# Mutating a minibinder against a major urinary protein

The target is major urinary protein 20-like from Gerbillinae, possibly one domain of it: MKLLLLLLGLGLTLASVHGQPFDPKELEGEWYTIRLASSRREKVEEEGSMRVFMEHMKAFKNKSIGFEFHTIVNEECVKHYVVADETTEPGKYSVEYDGHNKFTLFEADPDVYAIFELTNFKDGKSFKLVVLYAREPDVSQEIKNKFEDLREKHGISKANMVDLTKADACRRT

The starting binder is an 81-residue miniprotein: MEEPRTRVLTFRVRLSPNRVEVITVPESSPVGRAALAEFLREAIRRRGPEEPAQLIRSGEGEPEDLDEEQARRLLAELEAA

The two are predicted to dock like this:
């Protein structure tokens, strides 16, 4: 009985969210950035604004999501806090960071990984970003393949992908 | 066409030579303003205050340097709203 209830709970936490509305509380806690891919390569290169080392996600009561992350600028670790609000479309969020961003959760197992797809709008131009986050500093190749499939779906070149698993020069606690 | 213009408040503080923290929230967001208030309270408590903090209001363009007294005043305004 206890093992069956544990397996049902694990099965629920392994349920993927694919373009569907999700409960932000499921994403609360610690995260690591594993991979990024951007249609504008400079955004994820060294000192790029989208070269984001995720640290923490916070769920607010009104379903807004707080993100805590750092970037590295002029060899300094800069910690950022931003708040994303859900749009009128359930599961679609907006956040202000280096322009206006719209994002959705493409797929997740909330206890293991989350894949987001994002569009940035700034100065009349736009670009796409896909991001793989994980609860641990790295993930299996199977999960990385899911990210790669999404990158290809968006037409983002493999040359515009960065692996951050060994690139974080800033201390995480 | 350009995206809708969202007014944002950005608050930047240097807590030590190697520690810079930035919060960016939509000005119209109650949750965002509450997060900014908590950020200010933590920044004031943890002080390593070698230089003024900066408040940046998008669309108005000019950073505003805030000393501790001005930061406490901003915090009081956010908490009163």
């Amino acid at each position: 009985m206890k093992l069956l209830l544990l397996l049902l709970g694990l099965g629920l936490t392994l349920a993927s969210v694919h373009g569907q509305p999700f409960d932000p509380k499921e994403l609360e806690g610690e995260w690591y950035t594993i991979r990024l891919a951007s249609s504008r390569r400079e955004k994820v290169e060294e000192e790029g604004s989208m070269r984001v080392f995720m640290e923490h996600m916070k769920a607010f009561k009104n379903k807004s999501i707080g993100f805590e992350f750092h970037t590295i600028v002029n060899e300094e670790c800069v910690k950022h806090y931003v708040v994303a609000d859900e749009t009128t479309e359930p599961g679609k969020y907006s956040v202000e960071y280096d322009g206006h961003n719209k994002f959705t959760l493409f797929e997740a197992d909330p206890d293991v990984y989350a894949i987001f797809e994002l569009t940035n709008f700034k100065d009349g131009k736009s670009f796409k970003l896909v991001v793989l986050y994980a609860r641990e500093p790295d993930v299996s190749q199977e999960i990385k393949n899911k990210f790669e499939d999404l990158r290809e779906k968006h037409g983002i070149s493999k040359a515009n992908m960065v692996d951050l698993t060994k690139a974080d020069a800033c201390r995480r606690t | 066409m350009e995206e809708p213009r969202t007014r944002v408040l950005t608050f930047r503080v240097r807590l030590s030579p190697n520690r810079v923290e930035v919060i960016t929230v939509p000005e119209s967001s109650p949750v965002g303003r509450a997060a900014l208030a908590e950020f200010l309270r933590e920044a004031i408590r943890r002080r390593g205050p070698e230089e003024p903090a900066q408040l940046i209001r998008s669309g108005e363009g000019e950073p505003e340097d805030l000393d501790e007294e001005q930061a406490r005043r901003l915090l009081a305004e956010l908490e009163a709203a």

The site is mainly β-strand. The binder's second strand pairs with the target's backbone at K79 and Y81, while its first helix rests on the target's F60 and Y81. Nearby, binder R14 forms a salt bridge with target E76.

Every structure and binding outcome here is a computational estimate, and none has been measured. Each step mutates the current lead, the best design so far. Mutated positions always belong to the binder.

## Step 1: N to R at position 18, R to H at 19, I to V at 23

Binder N18 grazes target C77, R19 has no steady partner, and I23 lies against target Y81. Compared with the current lead, these mutations produce looser predicted binding. R18 brushes the target's E75 and C77, and H19 its C77 and K79. V23 still meets target Y81, but binder E21 loses its hydrogen bond to that tyrosine. The light new contacts apparently fail to compensate.

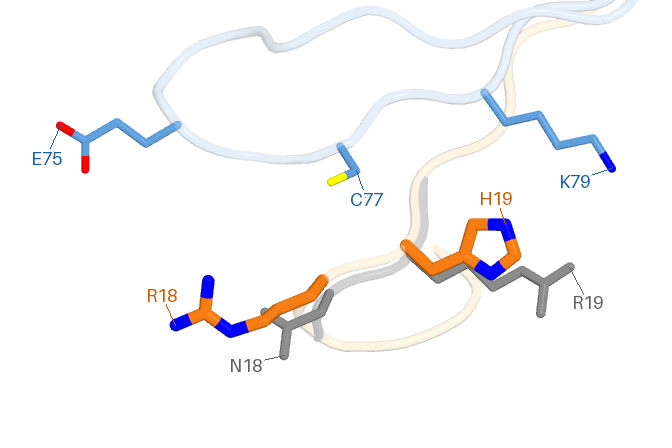
Binder N to R at 18 and R to H at 19 near target E75, C77 and K79, with old side chains gray, new ones orange and target residues blue. Only one of the repeated predictions is pictured each time, with dashes for its possible hydrogen bonds; the text goes by what most predictions agree on, which may be fewer bonds.

## Step 2: E to L at position 3, I to T at 23, S to D at 29

Binder E3 rests on target H100 and F121, I23 covers target Y81, and S29 just reaches target D85. In the model, these mutations make the binder bind far worse. No reliable complex emerges, so any reason is tentative: threonine offers the tyrosine less hydrocarbon, and aspartate may repel target D85.

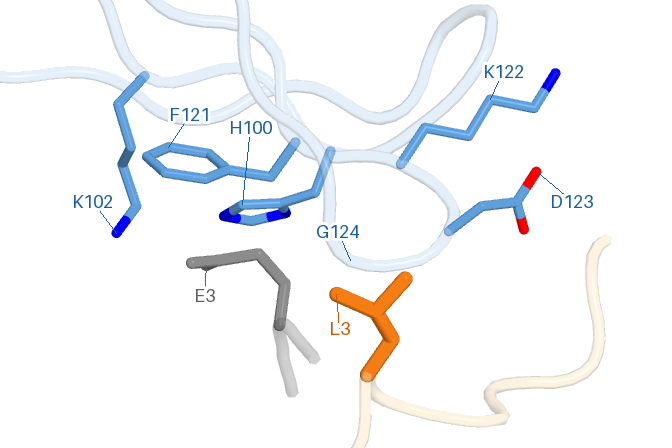
E to L at 3, with target H100, F121, K122 and D123.

## Step 3: F to R at position 39

Binder F39, in the first helix, leans on target Y81. The mutation renders the binder less potent in prediction. Arginine still reaches the tyrosine, and binder V22 and A35 gain contact with target H80 and Y81, respectively. However, binder E21 loses both its packing and its hydrogen bond with target Y81, a possible cost in this setting.

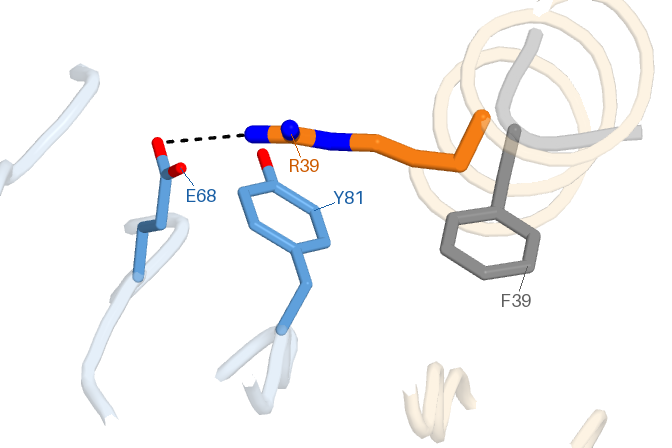
F to R at 39, with target E68 and Y81.

## Step 4: I to V at position 23

Binder I23 sits against target Y81. Relative to the current lead, valine gives weaker predicted binding. It keeps that contact, and the strand gains others at target H80 and V83, but binder E21 leaves the tyrosine. Removing one carbon probably unsettles the fit around the ring, which could also account for step 1.

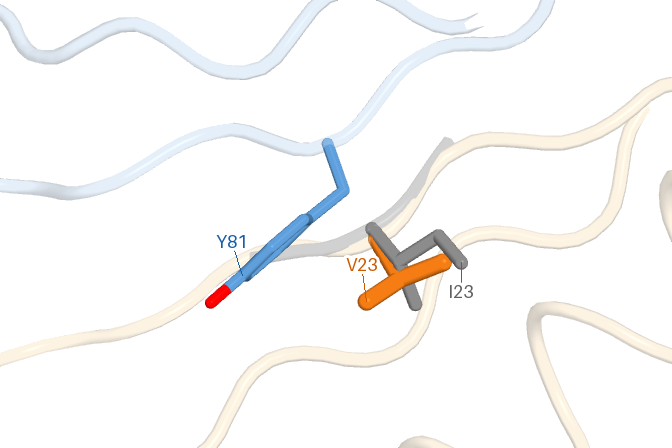
I to V at 23, beside target Y81.

## Step 5: E to F at position 3, R to H at 14, S to Y at 29

Binder E3 touches target H100 and F121, R14 pairs with target E76, and S29 skims target D85. The mutant is computed to bind much worse, and its placement is uncertain. Histidine, shorter and mostly neutral, may give up the salt bridge, or either new aromatic ring may fit badly.

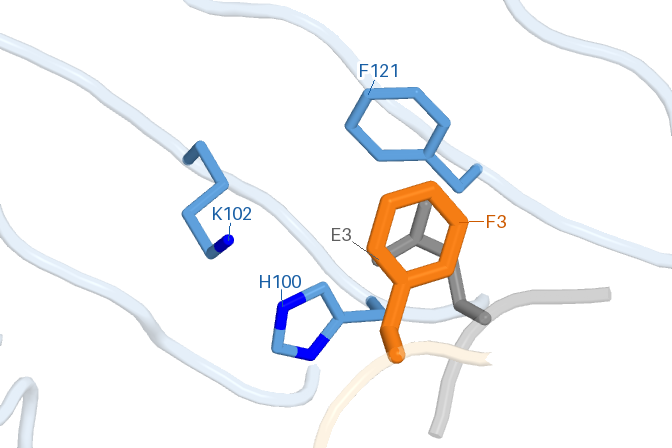
E to F at 3, with target H100, K102 and F121.

## Step 6: V to A at position 31

Binder V31, in the first helix, contacts target F60. Alanine renders the binder more potent in the model and is carried forward. It still meets the same ring. The contacts do not explain the gain, though a smaller side chain might let the helix settle more comfortably.

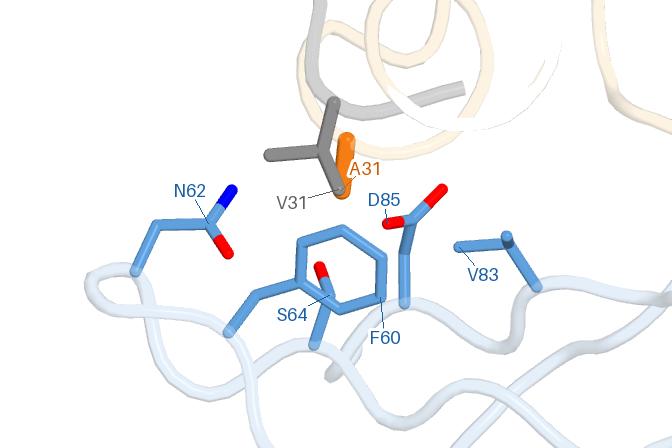
V to A at 31, with target F60, N62, S64, V83 and D85.

## Step 7: V to A at position 20, V to E at 25

Binder V20 makes a backbone hydrogen bond with target K79, and V25 lies on target V83. Against the new lead, the pair produces far looser predicted binding, with no dependable docking. Both mutations remove strand-favoring valines, and glutamate brings charge to a hydrophobic contact. Either could undermine the pairing.

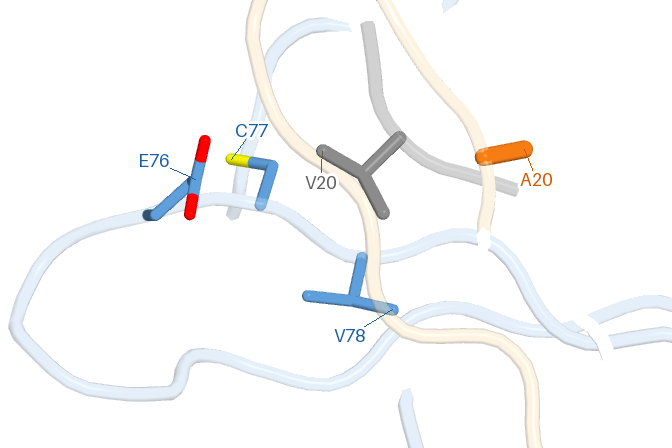
V to A at 20, with the variant laid onto the earlier design's pose near target E76, C77 and V78.

## Step 8: V to L at position 20, F to L at 39

Binder V20 pairs with the backbone of target K79, while F39 meets target Y81. These mutations are expected to make it bind worse. L20 keeps the pairing and touches target V78, and binder T24 adds a backbone bond to target V83. Yet L39 and binder E21 both lose target Y81, so leucine may be too short at 39.

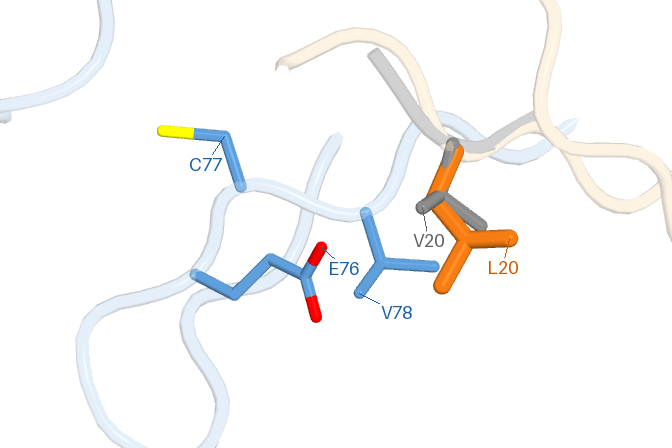
V to L at 20, with target E76, C77 and V78.

## Step 9: I to V at position 23, E to M at 27

Binder I23 contacts target Y81, whereas E27 has no lasting target contact. The pair lowers predicted potency. M27 finds no partner, and although V23 stays on the tyrosine, binder E21 again comes away. The resemblance to step 4 points toward the valine.

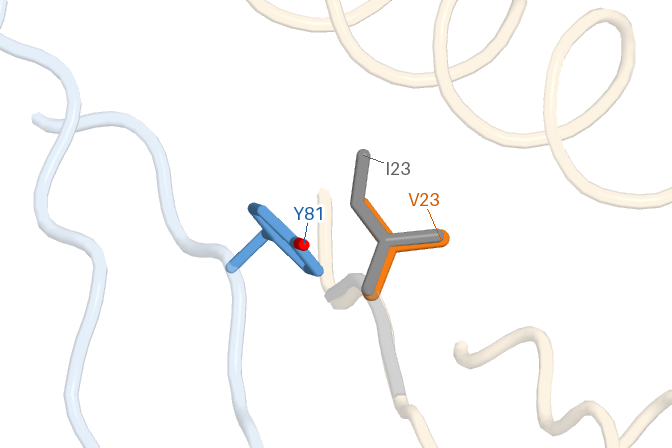
I to V at 23, next to target Y81.

## Step 10: E to A at position 3

In the current lead, binder E3 touches target K122 and hydrogen-bonds to the backbone of target D123, close to that residue's negative charge. Alanine produces roughly equivalent predicted binding and is not kept. It has no steady contact, so relief from repulsion may offset the lost interactions.

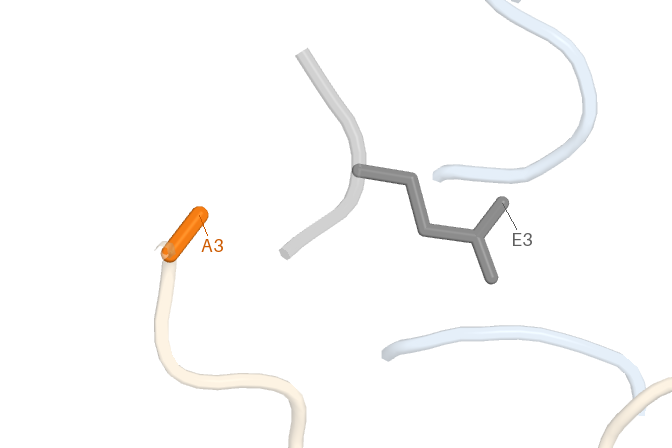
E to A at 3, with the old binder laid onto the new pose and no target residue close enough to draw.

## Step 11: M to W at position 1

Binder M1 has no regular partner on the target. With tryptophan, it is predicted to bind about as well, and the lead stands. The ring also stays unengaged, and bulk presumably adds little without a surface to cover.

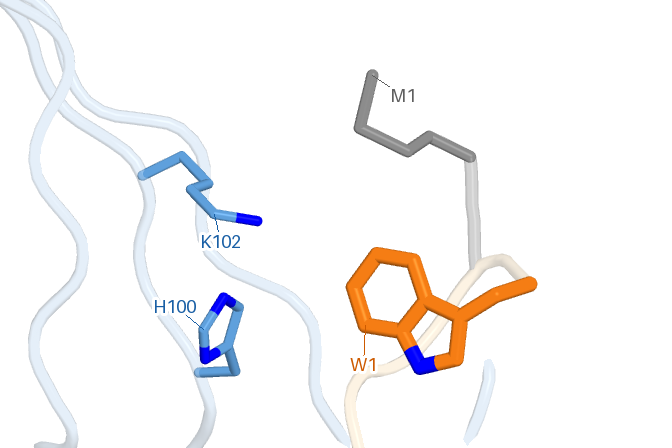
M to W at 1, with the old binder laid onto the new pose near target H100 and K102.

## Step 12: I to M at position 23, S to R at 29

Binder I23 rests on target Y81, and S29 now hydrogen-bonds to target D85. The mutations render the binder far less potent in prediction, leaving no trustworthy arrangement. Arginine could complement aspartate but may be too large here, while methionine lacks isoleucine's branched shape. Their effects cannot be separated.

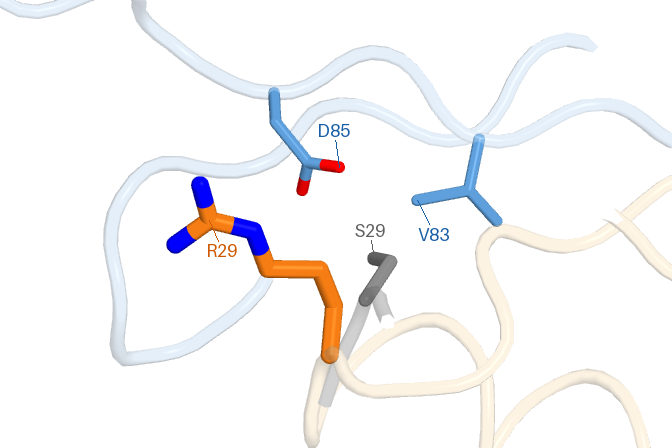
S to R at 29, with target V83 and D85.

## Step 13: P to A at position 26, A to L at 71

Binder P26 lightly touches target V83, D85 and E96, while A71, in the second helix, has no steady contact. Together the mutations produce tighter predicted binding, and both join the lead. A26 only grazes target E96, L71 remains unengaged, and binder V22 gains packing on target H80. Replacing proline may relax the strand's end, or leucine may steady the fold.

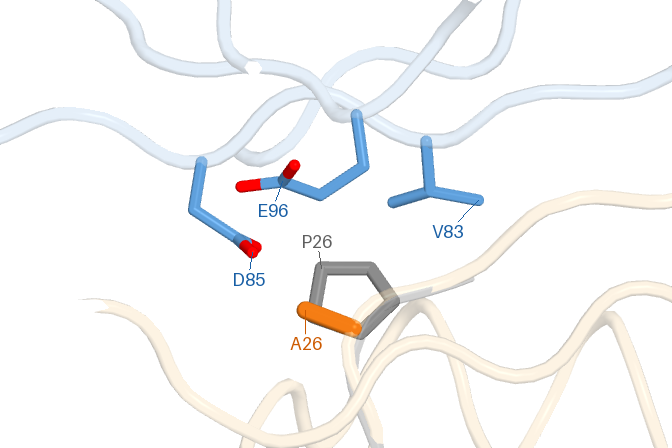
P to A at 26, with target V83, D85 and E96.

## Step 14: A to E at position 34

Binder A34 makes no consistent target contact. Glutamate leaves modelled binding about the same and is not retained. It does reach target F60, but a charged side chain probably gains little against a nonpolar ring.

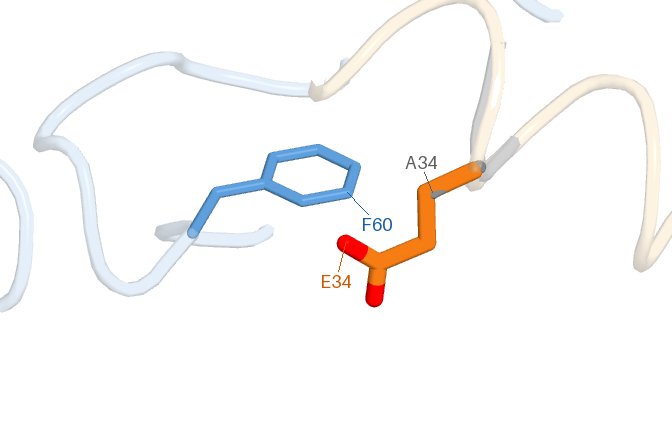
A to E at 34, beside target F60.

## Step 15: A to V at position 35, F to R at 39, R to A at 45

Binder A35 skims target F60 and V83, F39 lies on target Y81, and R45 has no stable partner. The combination raises predicted potency and becomes the current lead.

V35 packs against target F60, Y81 and V83, R39 stays on the tyrosine, and A45 is unengaged. Binder V20 loses its packing on target V78, and binder E21 its hydrogen bond to target Y81, so that bond appears dispensable. Valine plausibly fills a hydrophobic gap, but no variant isolates it. Arginine at 39, unfavorable alone in step 3, is at least tolerated in this company.

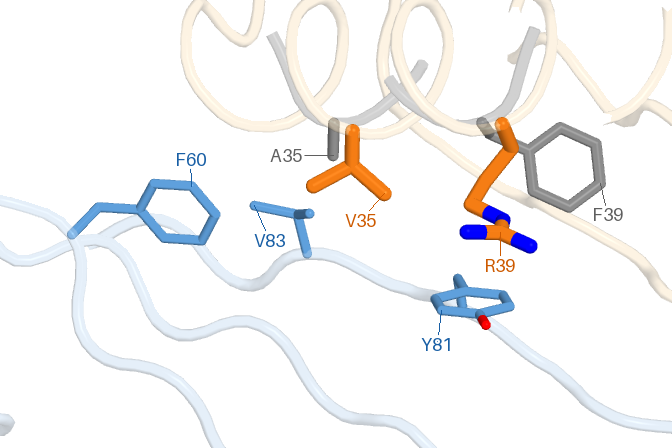
A to V at 35 and F to R at 39, with target F60, Y81 and V83.

## Step 16: T to P at position 6, A to E at 34, A to L at 81

In the current lead, none of these binder residues touches the target steadily. The mutations produce comparable predicted binding and are left behind. P6 meets target E96, E34 meets target F60, and L81 finds no partner. Both new contacts pair a charged residue with a nonpolar one, which may explain why little changes.

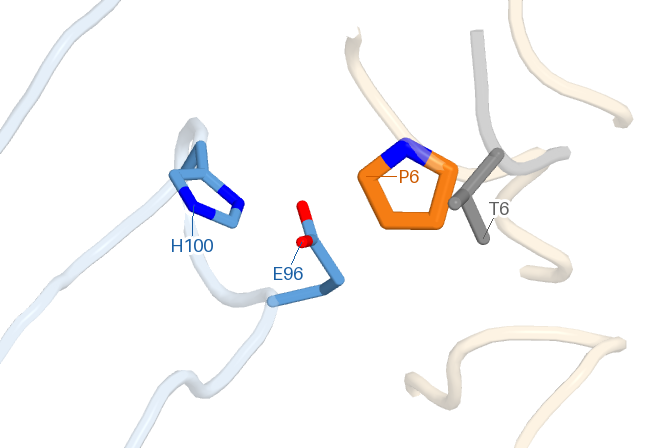
T to P at 6, with target E96 and H100.

## Step 17: N to R at position 18

Binder N18 now has no persistent target contact. With arginine, it is expected to bind essentially no differently, so the lead stays. R18 merely brushes target C77, probably too lightly to matter, which fits valine at 23 being the liability in step 1.

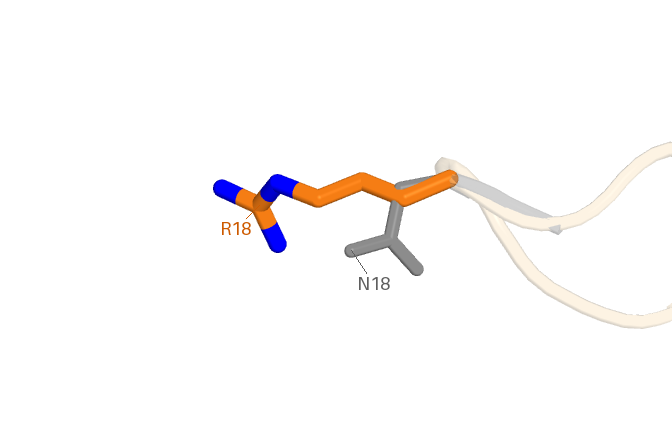
N to R at 18, with no target residue close enough to draw.

## Step 18: R to E at position 14, E to F at 21, I to T at 23

Binder R14 bridges to target E76, E21 lies on target K79 and Y81, and I23 covers that tyrosine. The mutations render the binder less potent in the model and are dropped. F21 adds contact with target H80, but E14 loses the salt bridge, T23 hardly reaches target Y81, and binder R39 leaves it. These losses likely outweigh the added aromatic packing.

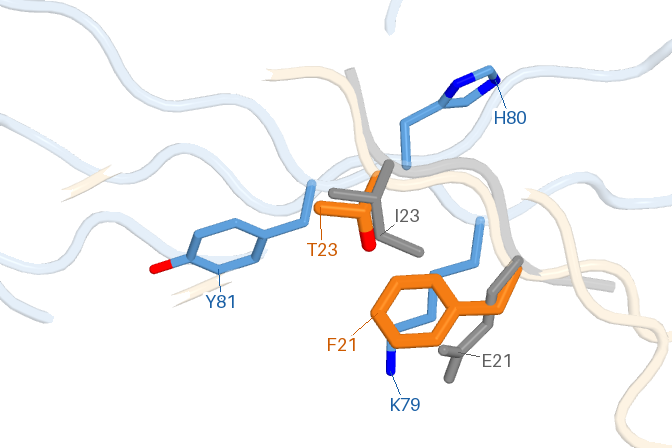
E to F at 21 and I to T at 23, with target K79, H80 and Y81.

## The resulting design

The best design comes from step 15. It carries alanine at 26, 31 and 45, valine at 35, arginine at 39 and leucine at 71. Its modelled interface is confident, and it is predicted to bind far better than the start.

Its sequence is: MEEPRTRVLTFRVRLSPNRVEVITVAESSPAGRAVLAERLREAIARRGPEEPAQLIRSGEGEPEDLDEEQLRRLLAELEAA

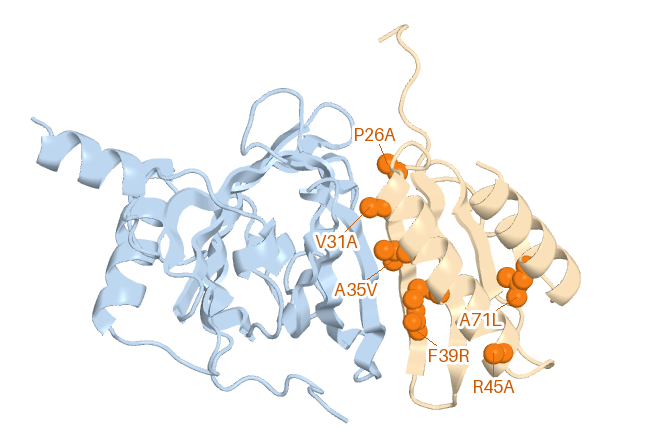
The whole final complex, with the target pale blue, the binder pale orange and side chains that differ from the start as orange spheres.

## What this target wants

The predictions favor a binder strand at positions 20 to 24 that pairs with the backbone of target K79 and Y81, with isoleucine at 23 against the tyrosine. In the helix, they favor small alanine at 31 against target F60. The best combination adds valine at 35 among target F60, Y81 and V83, a long side chain at 39 that reaches the tyrosine, and alanine at 26 alongside leucine at 71.

They also support keeping binder R14 opposite target E76, S29 beside target D85, and the valines at 20 and 25, although these are changed only in combinations. Shortening position 23 is best avoided, as, more tentatively, is charge at 25 or bulk or charge at 29. Extra contacts from the binder's loops or from glutamate at 34 bring no clear predicted gain.